Substitutions in a nanobody directed at a HicB family antitoxin

The nanobody covered a surface on a bacterial type II toxin-antitoxin system HicB family antitoxin where a strand lies beside a helix. The strand offered exposed backbone groups and a histidine, the helix presented both hydrophobic and acidic side chains, and the neighboring loops added more negative charge. All structures and binding effects described here were computed, and it would take experiments to confirm them.

Target sequence: MKLRDQYLKIVEWSEEDLCYVGSIPGWIGACCHGEEEQKVYRELCQILDEWIELYQQDGKPLPRATAGKS

Starting nanobody: EVQLVESGGGLVQPGGSLTLSCAASGSISIINYMAWYRQAPGKKRELVAGITFFGRASYMDSVKGRFTISRDNAKNSVYLQMNSLRAEDTAVYYCAAILLGGAGWDYWGQGTLVTVSS

Folding the sequences together gives this model.
């Protein structure tokens, strides 16, 4: 199980932007967008991995899990 | 408070190029996501390109291959290189930013006009 699996990932349509927006609620927030839903999801996963890596490199604890029941 | 200031707009001929800049100033938390929007006369404002804190760029199909977004985190700045400009690219271009943890666009610039005309 990858560390990113512990966090809710939301891809939702934005009527204001007429595209899909990817977000990590309660932590990163909105952080990508696009016209193709599946592509936005893949980018959202990559972005989340990059934030996890940065936190670990800085010695910061990751936020509490929001997904992936134990 | 964060202020976004765009620059680099102007008049160019079809097929020409421009570089837009947007600088963020003030007391700044981490700016997670930055983007360029544009609004043509009589049209709704539309997203053009966005870039993550880590430099991952995304583009709407209408500008792919012609526009390049980039950012310099040390300067809290974002750039839009516009090549192969067309008349339909004429618009006021706006810079926008989402802070880390933000659910929507926290800050907007006042815009810079780009006119593509013979």
């Amino acid at each position: 199980m990858k560390l990113r699996d512990q966090y809710l990932k939301i891809v939702e349509w934005s009527e204001e932007d007429l595209c899909y927006v990817g977000s990590i609620p309660g932590w990163i927030g909105a952080c990508c967008h696009g016209e193709e839903e599946q592509k936005v999801y893949r980018e959202l996963c990559q972005i989340l991995d990059e934030w996890i890596e940065l936190y670990q490199q800085d010695g910061k604890p990751l936020p509490r899990a929001t997904a992936g029941k134990s | 408070e964060v202020q976004l200031v765009e620059s680099g707009g102007g008049l160019v001929q079809p097929g020409g190029s421009l570089t837009l800049s947007c600088a963020a100033s003030g007391s700044i938390s981490i700016i997670n996501y930055m983007a360029w929007y544009r609004q043509a006369p009589g049209k709704k404002r539309e997203l053009v390109a966005g870039i993550t804190f880590f430099g991952r760029a995304s583009y709407m199909d209408s500008v792919k291959g012609r526009f390049t977004i980039s950012r310099d985190n040390a300067k809290n700045s974002v750039y839009l290189q516009m090549n192969s400009l067309r008349a339909e690219d004429t618009a006021v271009y706006y810079c926008a930013a989402i802070l880390l943890g933000g659910a929507g666009w926290d800050y907007w610039g006042q815009g810079t006009l780009v006119t593509v005309s013979s």

Residues are numbered sequentially along each chain, without an antibody numbering scheme. At the outset, the binder's CDR1 and CDR3 loops met the target strand from Ile28 to His33, CDR2 lay against the helix around Trp51, and framework residues reached the target's Asp17 and Glu35. Each design was made from, and compared with, the best one so far, called the parent sequence.

1. As a result of N32Q+S58N, predicted affinity increased. In CDR1, Asn32 had formed hydrogen bonds to the backbone of target Ile28 and Ala30. The longer Gln32 kept them and also rested against target Ile28, Cys31 and Trp51. In CDR2, Asn58 only grazed the target near His33 and Glu43, much as serine had. The contacts pointed to glutamine as the likelier contributor, but neither substitution was tested alone. Both entered the parent sequence.

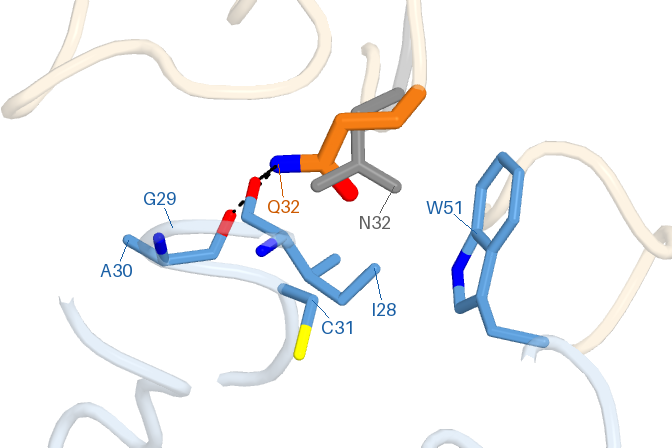
N32Q, with the old side chain in gray, the new one in orange, and target residues including Ile28, Ala30, Cys31 and Trp51 in blue. Throughout, dashed lines are the polar contacts of just the one model drawn; some don't hold up in repeat predictions, and the text doesn't count them.

2. The computed effect of N58Y on binding was positive. Where Asn58 had hardly reached the target, Tyr58 laid its ring against His33 and Gly34 and formed a hydrogen bond to Glu35. Binder Leu47 also gained contact with target Asp17, although some contacts were lost, including those from binder Met60 and the Asp61 backbone to Glu35. Tyrosine probably suited the end of the strand because it combines a broad ring with a polar tip. It was carried forward.

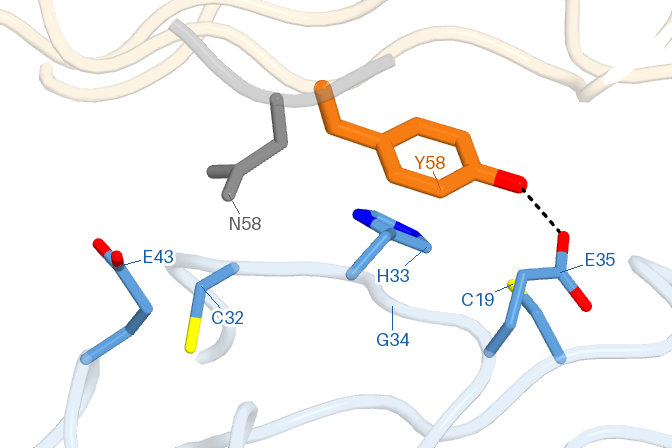
N58Y beside target His33, Gly34 and Glu35.

3. R56K was likely a setback for predicted binding. Arg56 in CDR2 had formed a salt bridge with target Glu50, hydrogen-bonded to Gln46 and lain along Gln46 and Ile47. Lys56 kept the hydrogen bond and touched Glu43, but lost the salt bridge and the contact with Ile47. Positive charge alone was apparently not enough, perhaps because arginine's longer reach and broad guanidinium group span this stretch of helix better. The parent sequence kept Arg56.

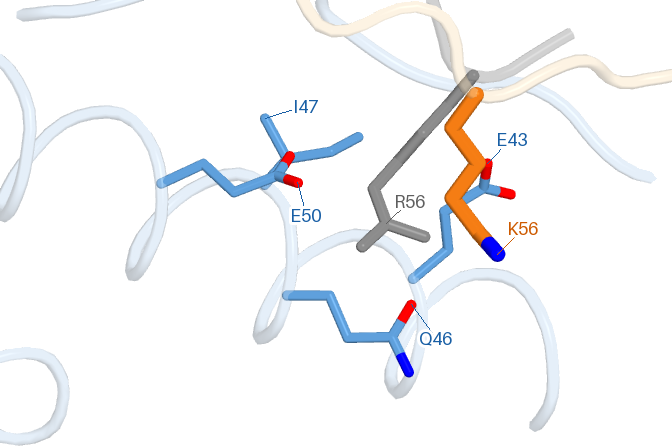
R56K with target Glu43, Gln46, Ile47 and Glu50.

4. The F53S form of the binder was predicted to grip the target far less tightly. Phe53 in CDR2 had leaned against target Trp51. With serine, the binder could not be placed reliably, so no new contacts could be described. A small polar side chain is a poor replacement for a ring that covers a tryptophan, and the result suggested that this aromatic pairing helped anchor the complex. Phe53 stayed.

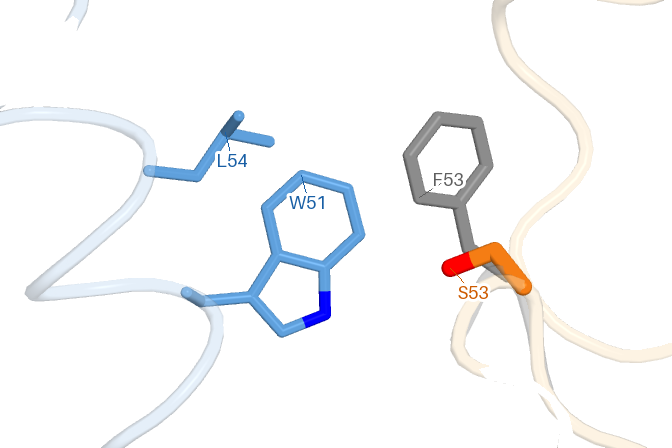
F53S with target Trp51 and Leu54.

5. As a result of Y58I, modelled affinity decreased. Ile58 merely brushed target His33, giving up tyrosine's close fit over His33 and Gly34 and its hydrogen bond to Glu35. New contacts from binder Tyr33 and Trp105 did not compensate. Hydrophobic character by itself seemed insufficient here, since the short, branched isoleucine offers neither a flat face nor a hydroxyl. Tyr58 was retained.

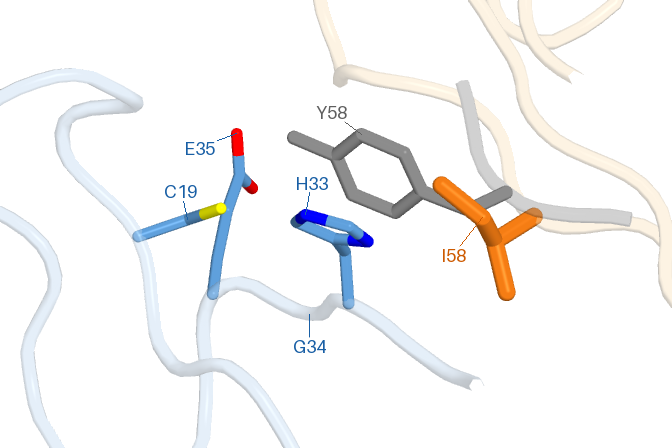
Y58I near target Cys19, His33, Gly34 and Glu35.

6. The predicted effect of Q32E on binding was strongly negative. Glu32 still sat against target Ile28 and Trp51 and also touched Cys31, but the hydrogen bonds to the backbone of Ile28 and Ala30 disappeared. Both asparagine and glutamine can donate hydrogen bonds to backbone carbonyls, whereas a charged glutamate cannot. Placing that charge among hydrophobic residues probably added to the cost. The parent sequence kept Gln32.

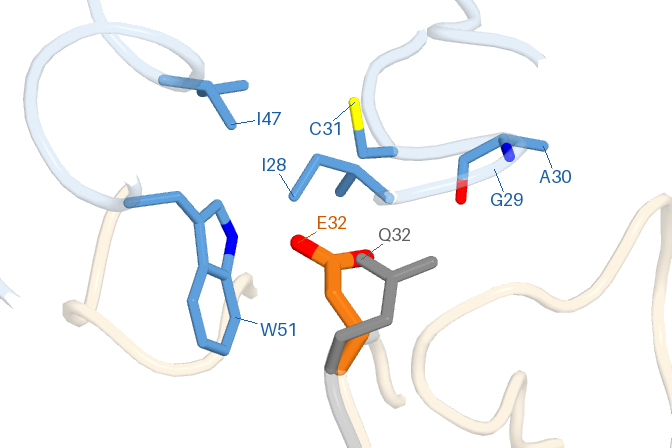
Q32E among target Ile28, Ala30, Cys31 and Trp51.

7. F54I+Y58W was likely a large setback for computed binding. In CDR2, Phe54 had covered target Glu50, Trp51 and Leu54, and the shorter Ile54 no longer reached Leu54. Trp58 preserved the contact with target His33 and Gly34 but lacked the hydrogen bond to Glu35. Elsewhere, binder Ile30 lost contact with Trp51, and binder Lys64 came near the like-charged target Lys39. Each substitution removed an interaction, so the decline could not be assigned to either alone. Neither was kept.

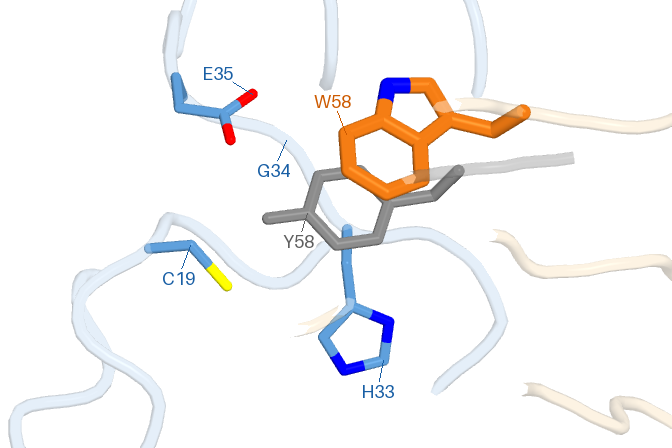
Y58W alongside target Cys19, His33, Gly34 and Glu35.

8. The L100F form of the binder was expected to hold the target less tightly. Leu100 in CDR3 had nestled against target Ile28 and Trp51. Phe100 kept those partners and added Trp27, and binder Trp105 gained contacts too. However, binder Gln32 lost its contact with Trp51, while Tyr37 and Leu47 no longer pressed against target Asp17. The larger ring may have shifted the binder enough to loosen its fit elsewhere. Leu100 remained.

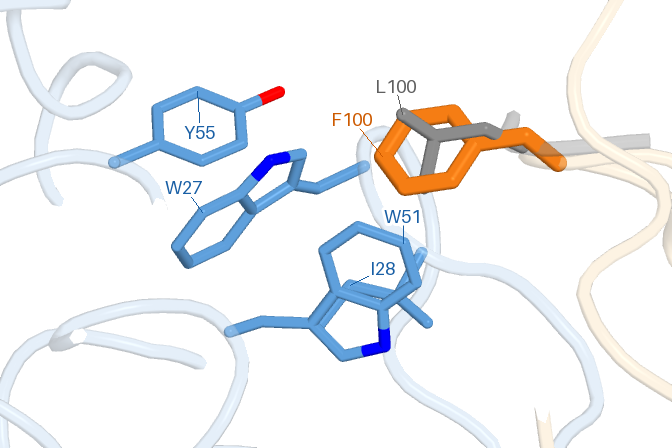
L100F with target Trp27, Ile28, Trp51 and Tyr55.

9. As a result of Y33R, predicted affinity fell sharply. Tyr33 in CDR1 had lain against target Cys31 and His33 and hydrogen-bonded to the histidine. Arg33 stretched along Cys31, Cys32 and His33 but bonded to the Cys31 backbone instead. The hydrogen bond from binder Tyr58 to target Glu35 also vanished, as did framework packing around target Asp17. A flexible, charged chain seemed unable to reproduce the seating provided by the tyrosine ring. The substitution was dropped.

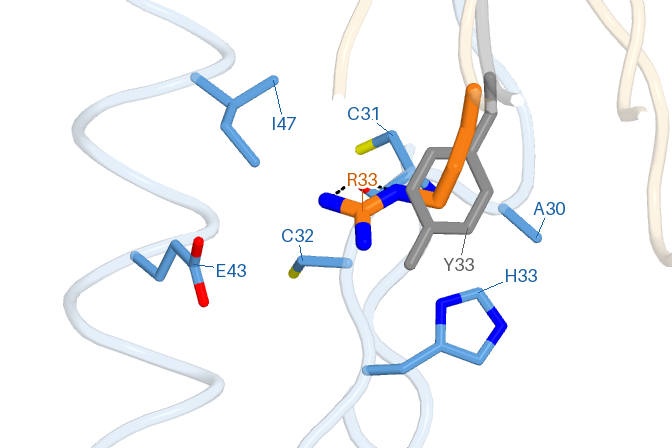
Y33R near target Cys31, Cys32, His33 and Ile47.

10. The modelled effect of Y33Q+I98V on binding was strongly negative. Gln33 touched target Cys31 and bonded to the Ala30 backbone but lost hold of His33. In CDR3, Val98 only skimmed target Ala30, on which Ile98 had rested. Binder Tyr58 gained a hydrogen bond to His33 while losing its contacts with Gly34 and Glu35. The resemblance to Y33R made the missing tyrosine a plausible cause, although this design did not separate the substitutions. The parent sequence was unchanged.

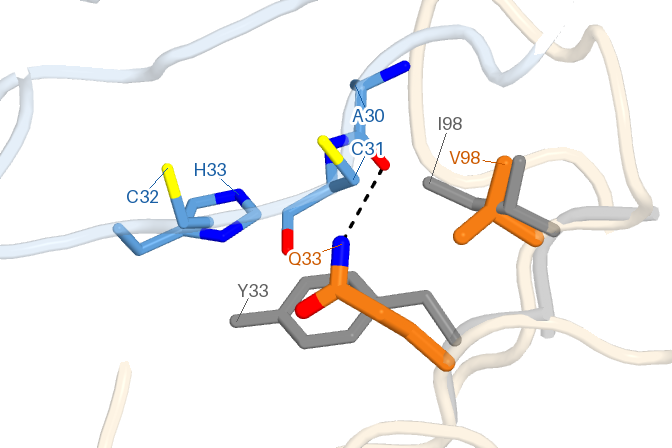
Y33Q+I98V with target Ala30, Cys31, Cys32 and His33.

11. G101E was likely a wash for predicted binding. Gly101 in CDR3 had made main-chain hydrogen bonds with the backbone of target Trp27 and Ile28. Glu101 kept the bond to Trp27, lost the one to Ile28 and laid its side chain against Trp27. The added contact may have offset the missing bond. With no clear gain, Gly101 stayed in the parent sequence.

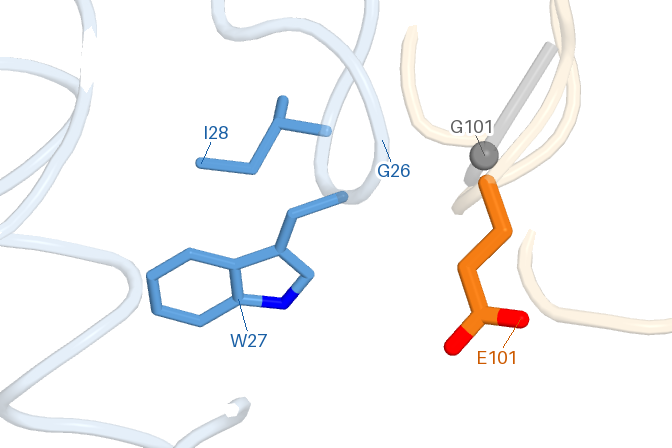
G101E beside target Gly26, Trp27 and Ile28.

12. The G102P form of the binder was computed to grip the target much less tightly. In the parent sequence, Gly102 of CDR3 had only light contact with target Ile28, Gly29 and Ala30. Pro102 made similarly faint contact, but with Gly26 and Trp27. Such weak contacts did not explain so large a change. Proline restricts the backbone and lacks an amide hydrogen, so it may have forced the loop out of its path along the strand. Gly102 was kept.

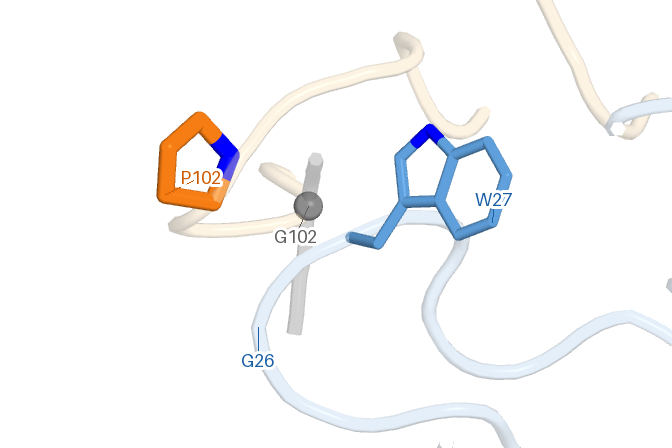
G102P, with the old binder laid onto the new pose, near target Gly26 and Trp27.

13. As a result of Y33I, computed affinity dropped steeply. Ile33 retained contact with target Cys31 but neither touched His33 nor bonded to it. The neighboring binder residue Gln32 also lost its hydrogen bonds to the target backbone. Charged, polar and aliphatic replacements had now all lost the hydrogen bond from this position to His33, suggesting that tyrosine's ring and hydroxyl both engaged the histidine and helped align other contacts. Tyr33 remained.

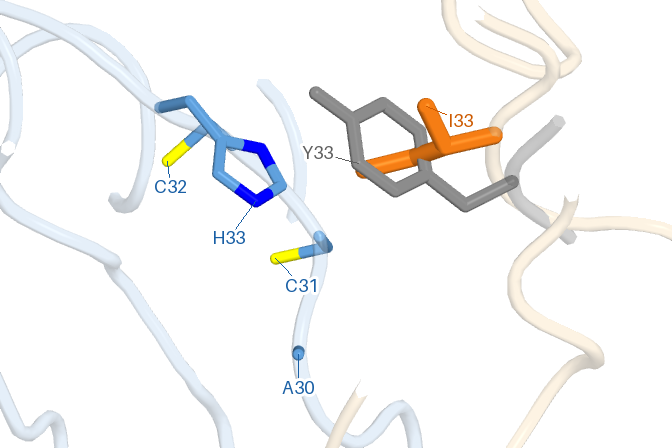
Y33I alongside target Ala30, Cys31, Cys32 and His33.

14. The predicted effect of L100I on binding was about neutral. Ile100 stayed against target Trp51 but gave up leucine's contact with Ile28. Taken with L100F, this suggested that the site accepted a differently branched aliphatic side chain of the same size more readily than a bulkier ring. The parent sequence kept Leu100.

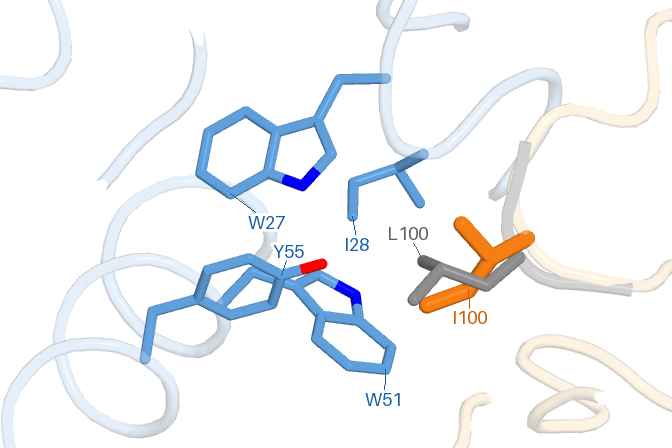
L100I among target Trp27, Ile28, Trp51 and Tyr55.

15. F54Y was likely a setback for modelled binding. Tyr54 contacted only target Glu50, whereas Phe54 had also covered Trp51 and Leu54. A hydroxyl is costly to bury without a hydrogen-bonding partner, and it may have turned the ring away from the hydrophobic face of the helix. Phe54 was retained.

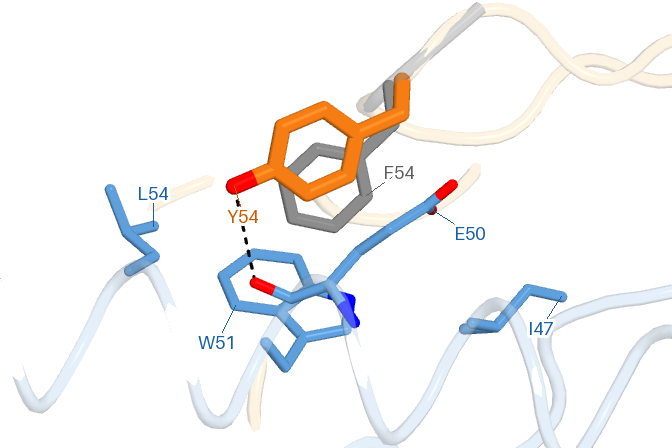
F54Y with target Ile47, Glu50, Trp51 and Leu54.

16. The I98A form of the binder was predicted to grip the target more tightly. Ile98 had rested on target Ala30, whereas Ala98 made no persistent contact with the target. Binder Tyr33, meanwhile, regained contact with target Cys32. The contacts explained the gain only in part, but removing bulk may have let CDR1 settle closer to the strand. Any similar benefit from the earlier I98V could have been masked by Y33Q. Ala98 was carried forward.

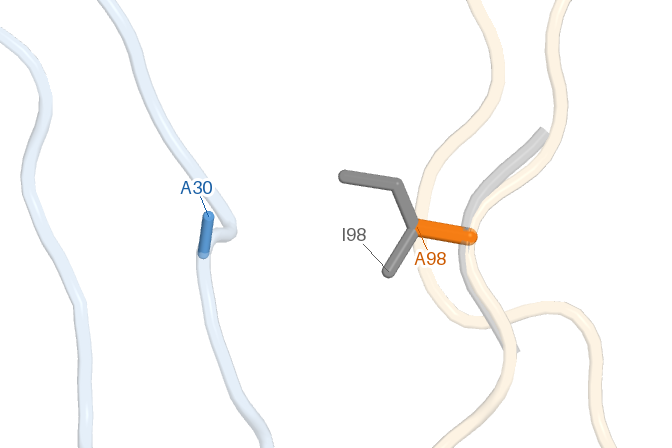
I98A beside target Ala30.

The best design overall was design 16, which differed from the starting nanobody by N32Q+S58Y+I98A. Its predicted binding was far better than that of the start, and its interface was modelled with confidence.

Final nanobody: EVQLVESGGGLVQPGGSLTLSCAASGSISIIQYMAWYRQAPGKKRELVAGITFFGRAYYMDSVKGRFTISRDNAKNSVYLQMNSLRAEDTAVYYCAAALLGGAGWDYWGQGTLVTVSS

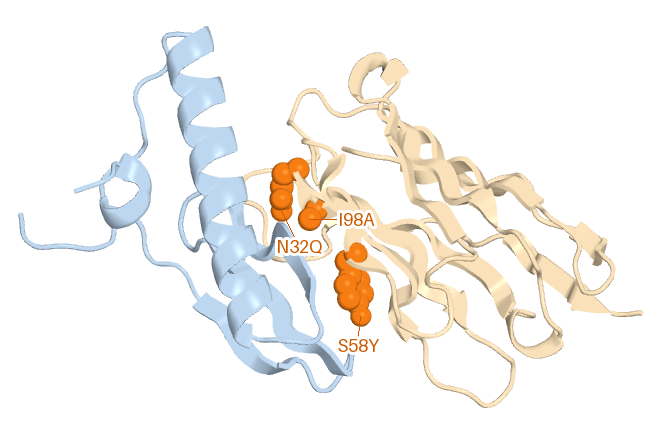
The whole final complex, with the target in pale blue, the binder in pale orange and the side chains changed by N32Q+S58Y+I98A as orange spheres.

Along the target strand, the predictions favored side chains that combined close packing with specific hydrogen bonds. Binder position 32 called for a neutral amide able to bond to the backbone of target Ile28 and Ala30, with glutamine in the best design. Tyrosine was preferred at position 33, against target Cys31 to His33, and at position 58, where it covered His33 and Gly34 and reached Glu35. Binder Tyr37 and Leu47 supported this region near target Asp17, though neither was varied.

On the helix, the predictions favored phenylalanines at binder positions 53 and 54 around target Trp51, and arginine at 56 facing Glu43, Gln46 and Glu50. In CDR3, they favored a small side chain at 98, leucine or isoleucine at 100 and glycine at 102, while 101 tolerated glutamate. They argued against an acid at 32, replacing Tyr33, a small polar residue at 53, a hydroxyl on the ring at 54, lysine at 56, isoleucine at 58, phenylalanine at 100 and proline at 102.